The target is a bacterial protein annotated as a putative mannose-6-phosphate isomerase. The binder covers a compact patch made of several segments: strand residues W81 and R89, the loop N84 to E87 between them, and a stretch near the chain's end, from P135 to P142. The patch is mixed in character. L86, L140 and the ring of W81 are nonpolar, E87 and R89 carry opposite charges, and G139 has no side chain, leaving its backbone exposed.

Target sequence: MRSTMSVSDAGDIHVVVHGQQAYRGKQGLDYTPGISATSVGSRALWLGAVTIPPGGRTKAHVHEQHESAFYLVSGEEVELWIGNALEHRHLAHPGDYLYIPPGIPHVAVNRTPVPAFFVGARTDPSEQESVVMTPNLDGLVP

The binder is a minibinder of three helices, and the first two face the target. On helix 1, V10, I13, A17 and Q21 make contact; on helix 2, Q30, R34, L37, F40 and R41 do. Structures and outcomes alike are computed, not measured: each verdict on binding comes from a score given to a predicted interface.

Starting design: SRERLREEIVALIAEAAEELQKAENGEALQRELREVLDRFREGGQSAEELREMIRRLREILRRIKELVRRQQQ

Structure prediction before any mutation:
């Protein structure tokens, strides 16, 4: 009989997560995992590092059920395009916070020659983010 | 109200973008759609200007649907 690890055992709580391998998300960003259901058994939170490479952009997408927030740690300037027709453009610089509510399409664009590095959080603890792609909107961002 | 006109513009642009995804060779219509969206993004339109945008968007959408129809799905 295989022993099961008990989640009620206080000695099994994971509190520090050390360097993790980056992976490419569905929307085209590089993610470095940190806090998630997979890593620490998180019930509500995801927290990780997110990079938009130089000249990169996300694909247009929606998070149906969760909020997302980002802190821009380093880089130059990021454009956040948001709205049902991506009609709103916002600029972010290092030290700024970005909030993306559930249910609204968005695209992040890094037109600069340097990486844009964020700490990101979302109210979905899954490493496999719930993302609905909206490719019809990709052409609306210059 | 101007708020209702703005909401209609957003809805028409989203519908046109969705219909354009069904089309081949829709680049001219995509440029026209983007042109209206870019103007809308600048803000500051009067109600009359918003109504003109709606008329133009409805015409663009009609032309997209005709293009899609001719391409046979």
């Amino acid at each position: 009989m295989r022993s099961t690890m008990s989640v009620s055992d206080a000695g099994d709580i994971h509190v520090v997560v050390h360097g993790q391998q980056a992976y490419r998300g569905k929307q085209g960003l590089d993610y470095t995992p940190g806090i998630s259901a997979t890593s620490v058994g998180s019930r509500a939170l995801w927290l990780g590092a997110v990079t938009i490479p130089p000249g990169g952009r996300t694909k247009a997408h929606v998070h149906e059920q969760h909020e997302s927030a980002f802190y821009l740690v380093s880089g130059e300037e990021v454009e956040l395009w948001i709205g049902n027709a991506l009609e709103h453009r916002h600029l972010a610089h290092p030290g700024d916070y970005l909030y993306i509510p559930p249910g609204i399409p968005h695209v992040a664009v890094n037109r600069t020659p340097v990486p844009a590095f964020f700490v990101g959080a979302r109210t979905d603890p899954s490493e496999q983010e719930s993302v609905v792609m909206t490719p019809n909107l990709d052409g609306l961002v210059p | 109200s101007r708020e209702r006109l703005r909401e209609e513009i957003v809805a028409l642009i989203a519908e046109a973008a969705e219909e354009l995804q069904k089309a081949e060779n829709g680049e001219a219509l995509q440029r026209e759609l983007r042109e209206v969206l870019d103007r809308f993004r600048e803000g500051g339109q009067s109600a009359e200007e918003l109504r003109e945008m709606i008329r133009r968007l409805r015409e663009i959408l009609r032309r997209i649907k005709e293009l899609v129809r001719r391409q046979q799905q």

Each design below alters the working design, the best one so far.

## Design 1: L37K

L37K on the target: probable impairment, and a large one. The working design keeps L37. This helix 2 leucine lies against the target's E87 and L140. With lysine there, the model no longer settles on a trustworthy placement, so no new contacts can be read. A likely reason is that lysine brings a charge to a spot where leucine offers L140 a nonpolar surface; the nearby negative charge of E87 does not appear to compensate.

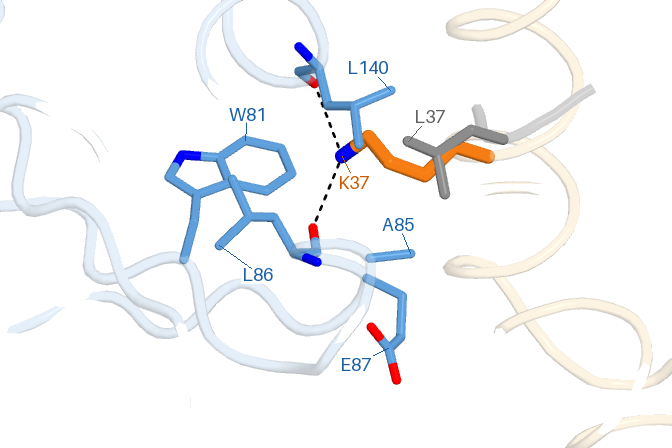
L37K, with the target's W81, A85, L86, E87 and L140; the old side chain is gray, the new one orange and the target's residues blue. Throughout, dashed lines are the polar contacts of just the one model drawn; the text goes by what most predictions agree on, which may be fewer bonds.

## Design 2: F40I

On this prediction, F40I would make binding no different, and the working design stays as it is. F40, also on helix 2, rests its ring against the target's E87. Isoleucine is smaller and holds no lasting contact with the target. Since losing the contact costs nothing noticeable, the ring probably contributes little here: E87 is charged and gains little from a nonpolar neighbor.

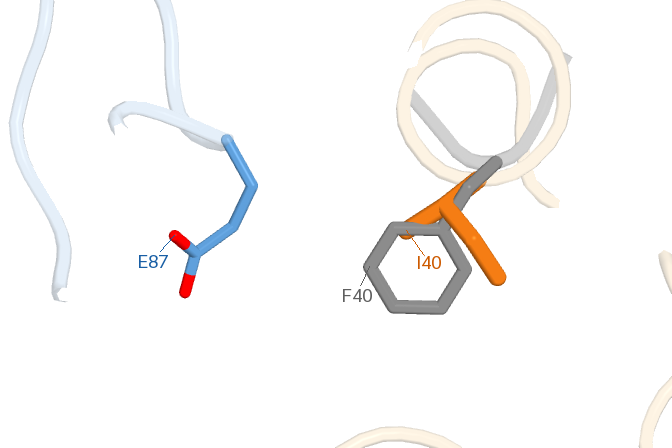
F40I, with the target's E87.

## Design 3: V10N

V10N, when placed in the working design, shifts predicted binding unfavorably, and by a wide margin. V10 is retained. On helix 1, this valine touches the target's N84 and E87. The asparagine version has no reliably modelled interface, so its contacts remain unknown. Asparagine is close to valine in size but polar, which suggests that the position depends on a nonpolar side chain.

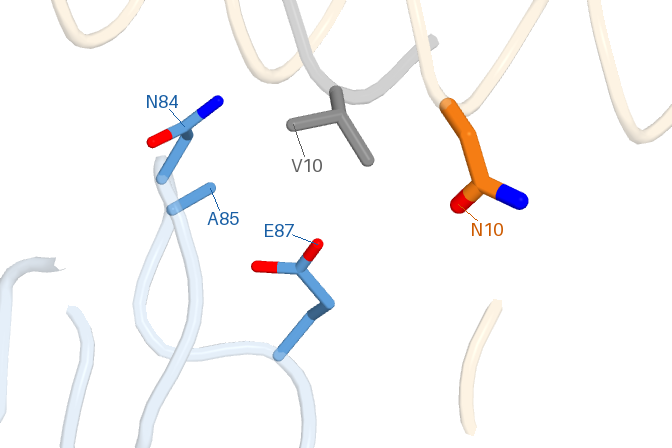
V10N, with the target's N84, A85 and E87.

## Design 4: L37W

Following L37W, this binder is predicted to bind the target much more weakly, so the working design still carries L37. The leucine's contacts are those with the target's E87 and L140. Tryptophan stays largely nonpolar but is far bulkier, and the model finds no dependable arrangement for it. Size is the probable obstacle.

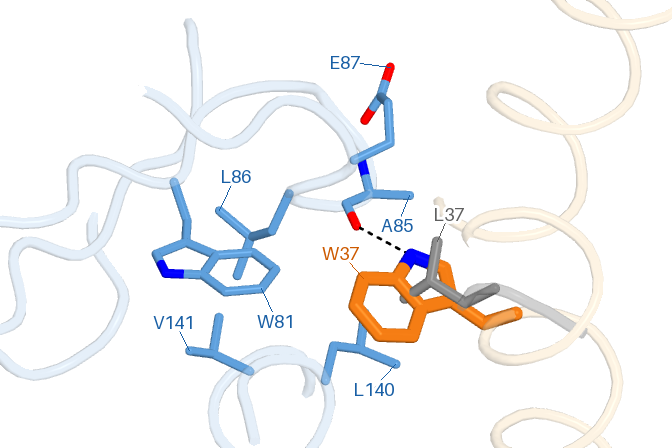
L37W, with the target's W81, A85, L86, E87, L140 and V141.

## Design 5: L37F

Assuming the binder acquires L37F, the complex with the target is predicted to be less stable, a plain loss though not among the most severe. L37 remains in the working design. Here the interface can be read. Phenylalanine keeps leucine's contacts with the target's E87 and L140 and adds W81 and L86. Elsewhere, the binder's R41 loses its side-chain hydrogen bonds to the backbone of the target's L86 and L140, while Q21 gains one to the backbone of P135. The larger ring may crowd its surroundings, so that touching more residues does not mean a better fit.

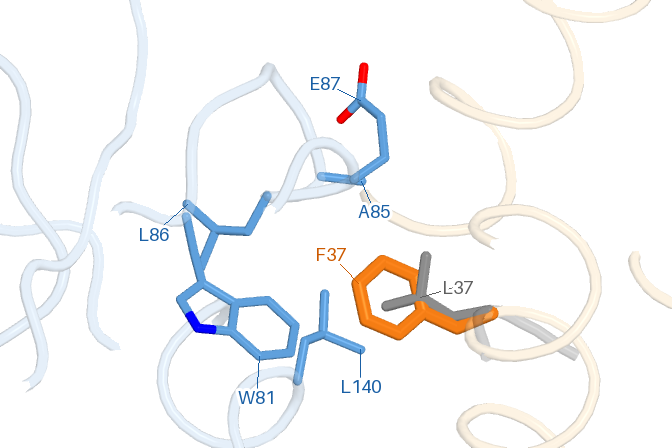
L37F, with the target's W81, A85, L86, E87 and L140.

## Design 6: A14S/R41Y

Carrying A14S/R41Y, the binder is, in relation to the working design, strongly impaired in predicted binding. Neither change is kept. A14, on helix 1, only grazes the target's N84, A85 and N136. R41, on helix 2, does more: it lies along W81 and E87, and its side chain hydrogen-bonds to the backbone of L86 and L140. Neither replacement has a pose worth interpreting. Tyrosine cannot reproduce arginine's charge, but the two changes arrive together, so the loss cannot be assigned to either.

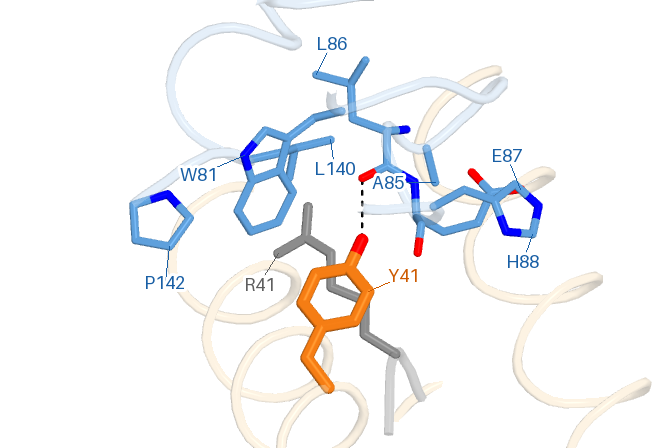
R41Y, with the target's W81, A85, L86, E87, H88, L140 and P142.

## Design 7: R41I

R41I on the target: probable improvement, and a plain one. The working design now carries I41. The change gives up arginine's hydrogen bonds to the backbone of L86 and L140, yet isoleucine keeps the contacts with the target's W81 and E87 and adds R89. Q30 of the binder also comes to rest against G139. One plausible reason is that a compact nonpolar side chain suits W81 and avoids setting a second positive charge beside R89.

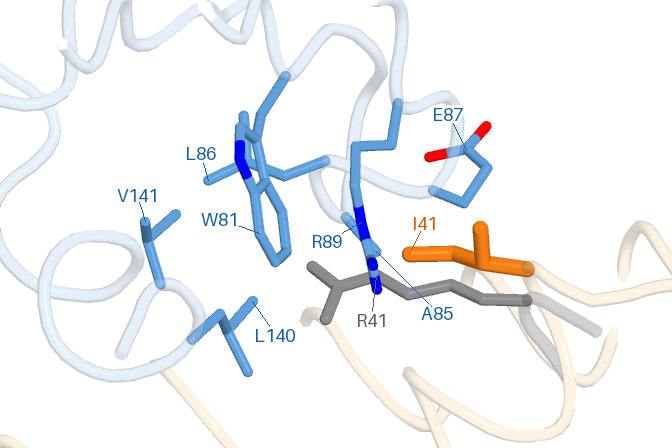
R41I, with the target's W81, A85, L86, E87, R89, L140 and V141.

## Design 8: L33F

On this prediction, L33F would make binding far weaker, and L33 stays. This helix 2 leucine sits against the target's L140, one nonpolar side chain meeting another. Phenylalanine is nonpolar too, but the model cannot place it with any assurance. The added bulk of the ring is the likeliest problem.

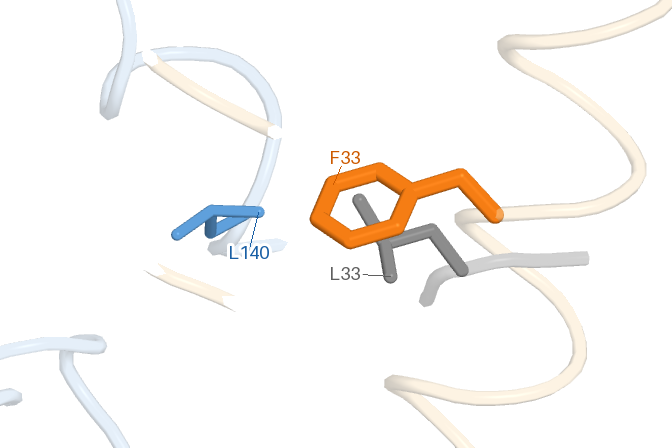
L33F, with the target's L140.

## Design 9: Q21E

Q21E, when placed in the working design, leaves predicted binding to the target where it was. The change is not adopted. Q21, on helix 1, touches the target's P135 and N136, and glutamate touches the same two. The side chains are nearly equal in size, and neither target residue carries a side-chain charge that would clearly reward or penalize the new negative one.

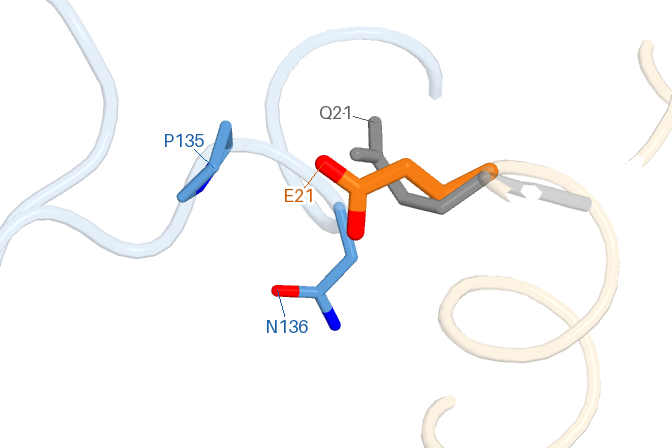
Q21E, with the target's P135 and N136.

## Design 10: I41V

Following I41V, this binder is predicted to bind the target about as strongly as before, and I41 is kept. Valine, slightly shorter than isoleucine, still reaches the target's W81 and E87 but no longer R89. Small gains appear elsewhere on the binder: R34 touches G139 and L37 touches W81. These may offset the lost contact. Both side chains are compact and nonpolar, which fits their near-equal standing.

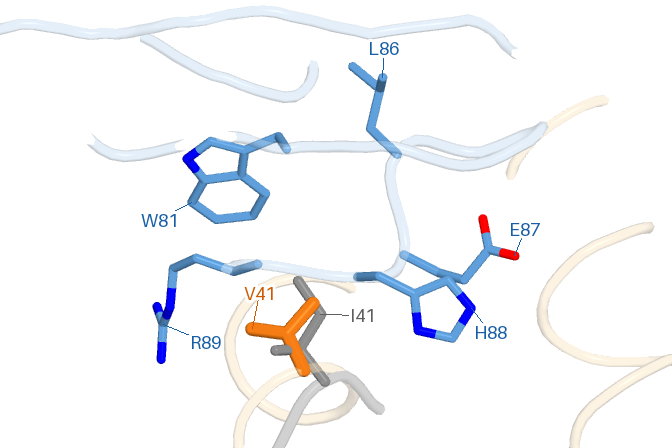
I41V, with the target's W81, L86, E87, H88 and R89.

## Design 11: Q30L/K65R

Assuming the binder acquires Q30L/K65R, the complex with the target is predicted to be more stable, by a plain margin. Both changes enter the working design. Q30, on helix 2, lies against the target's G139 and hydrogen-bonds through its side chain to that residue's backbone. Leucine keeps the contact and loses the bond. K65, on helix 3, has no lasting contact with the target, and neither does the arginine that replaces it. A nonpolar side chain may simply suit the surface at G139 better, but the changes are made together and their shares remain unknown.

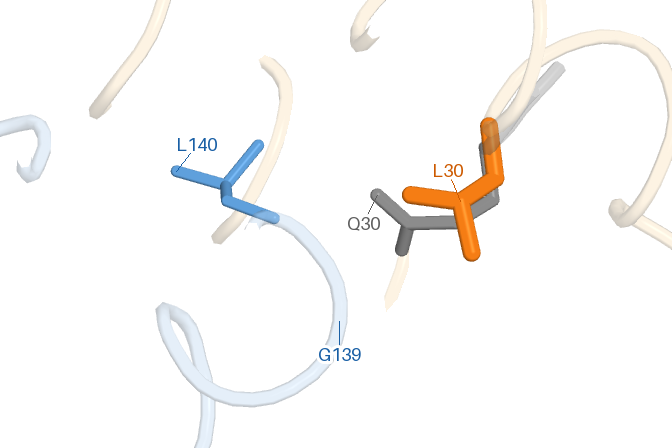
Q30L, with the target's G139 and L140.

## Design 12: L30T

Carrying L30T, the binder is, in relation to the working design, severely impaired in predicted binding. L30 is retained. Leucine rests against the target's G139, whereas threonine hardly reaches it. Threonine is smaller and more polar, so it probably leaves this contact underfilled.

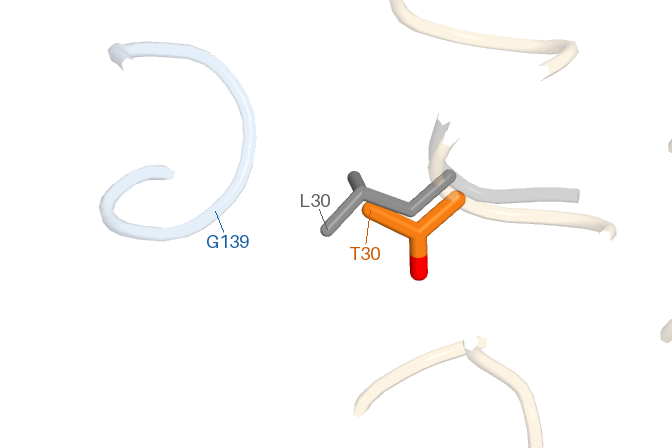
L30T, with the target's G139.

## Design 13: R34N/I41F

R34N/I41F on the target: probable impairment, and a heavy one. The working design keeps R34 and I41. R34, on helix 2, hydrogen-bonds through its side chain to the backbone of G139 and lies against the target's L140 and P142. I41 touches W81, E87 and R89. The double variant has no pose firm enough to show what replaces these contacts. Asparagine is shorter than arginine and uncharged, while phenylalanine is bulkier than isoleucine; either could do harm, and the pair does not show which does.

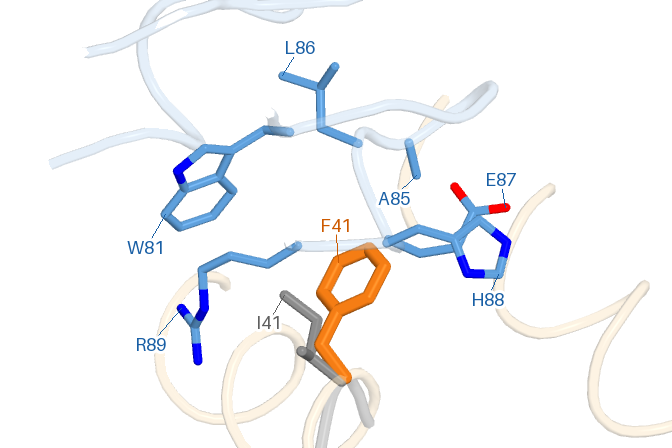
I41F, laid onto the earlier design's pose, with the target's W81, A85, L86, E87, H88 and R89.

## Design 14: R34M

On this prediction, R34M would make binding much weaker, and R34 stays in place. Methionine preserves the contacts with the target's L140 and P142 but not the hydrogen bond to the backbone of G139. Around it, Q21 gains a contact with P135 and I13 loses one with L140. Because the direct packing survives, the missing polar interaction is the likelier cause: methionine's side chain has neither arginine's charge nor its hydrogen-bonding capacity.

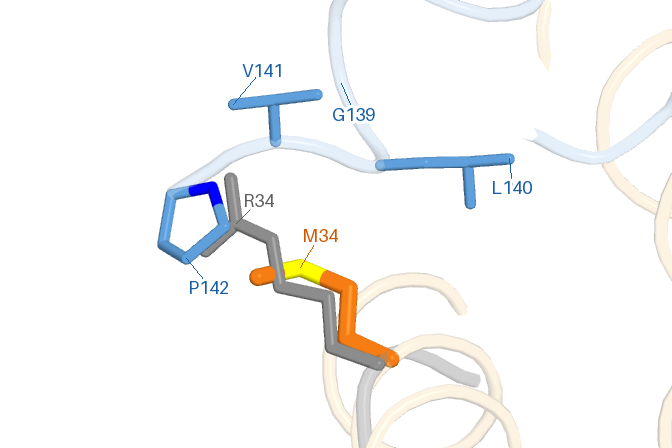
R34M, with the target's G139, L140, V141 and P142.

## Design 15: L33Q

L33Q, when placed in the working design, shifts predicted binding unfavorably, again by a large step. L33 remains. Glutamine still lies against the target's L140, just as leucine does, so the contact list alone does not explain the drop. The chemistry suggests a reason: a polar amide is a poorer partner for a nonpolar leucine.

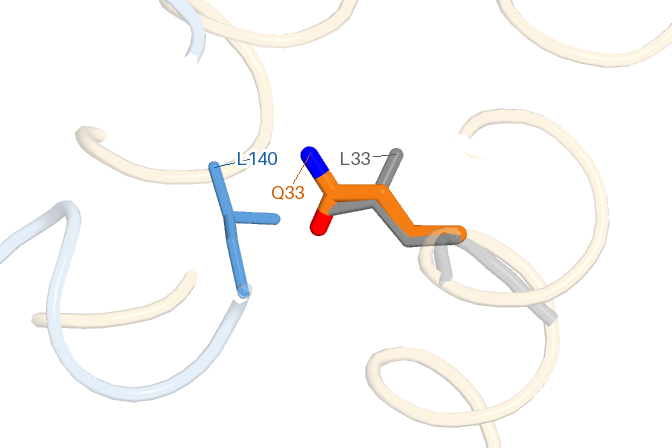
L33Q, with the target's L140.

## Design 16: D38E

Following D38E, this binder is predicted to bind the target more strongly, and the working design takes up E38. On helix 2, aspartate forms a salt bridge with the target's R89, and glutamate forms the same one. The contacts therefore do not account for the gain. Glutamate has the same charge on a slightly longer side chain, which may suit this pairing better.

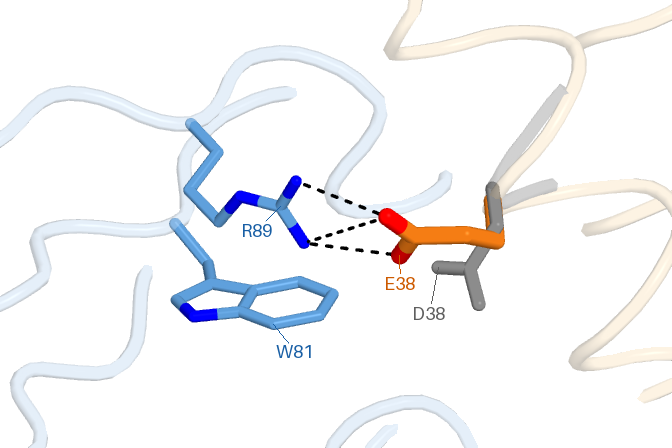
D38E, with the target's W81 and R89.

## Design 17: A14V

Assuming the binder acquires A14V, the complex with the target is predicted to be more stable, a plain gain, and V14 joins the working design. Alanine makes only slight contact with the target's N84, A85 and N136. Valine settles firmly against A85, and nearby E18 of the binder gains a contact with N136. The larger nonpolar side chain probably fills space that alanine leaves open.

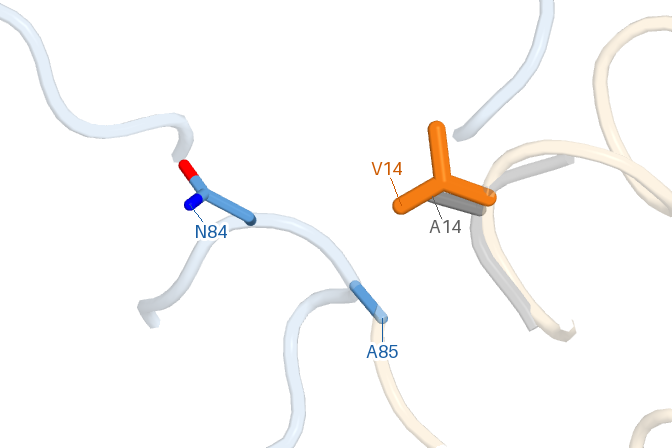
A14V, with the target's N84 and A85.

## The final design

The best design overall is the last working design, which carries A14V, Q30L, D38E, R41I and K65R. It is predicted to bind far better than the starting design, through an interface modelled with confidence.

Final design: SRERLREEIVALIVEAAEELQKAENGEALLRELREVLERFIEGGQSAEELREMIRRLREILRRIRELVRRQQQ

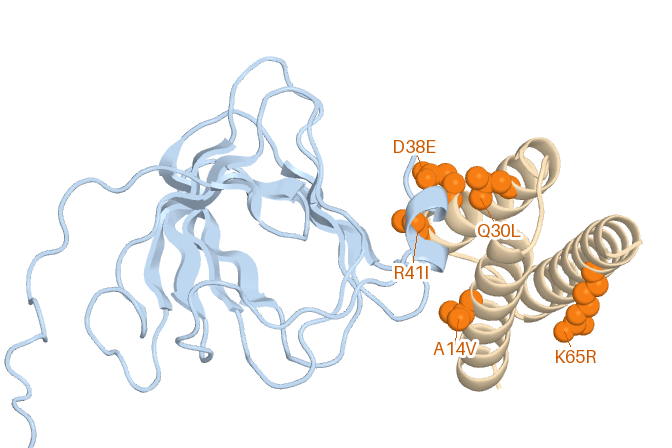
The whole final complex, with the target in pale blue, the binder in pale orange and the side chains that differ from the start as orange spheres.

## What this target wants from a binder

The predictions favor a nonpolar core on the binder's first two helices, sized to fit. L33 and L37 serve the region around the target's L140, and both positions call for leucine: polar or charged replacements and larger aromatic ones all lose. V10 also appears to need its nonpolar character, though asparagine is the only alternative tried. At position 14, valine is favored over alanine against A85; serine remains unresolved, since it appears only alongside R41Y.

Position 41, facing W81 and E87, favors a compact nonpolar side chain. Isoleucine improves on arginine, and valine does about as well as isoleucine. The aromatic versions fall in paired designs, so they call for caution, not a firm rule. At position 30, leucine is clearly favored over threonine beside G139, while its advantage over glutamine is blurred by K65R.

Two polar roles stand out. R34 should keep its arginine, which joins contact with L140 and P142 to a hydrogen bond with the backbone of G139. Position 38 should carry a negative charge toward R89, with glutamate favored over aspartate.

Positions 21 and 40 are more tolerant: glutamine and glutamate are about equal at the first, phenylalanine and isoleucine at the second. What the predictions advise against is polarity or excess bulk facing L140, and the loss of R34's polar interaction. They also caution against counting contacts alone, since L37F touches more of the target and still fares worse.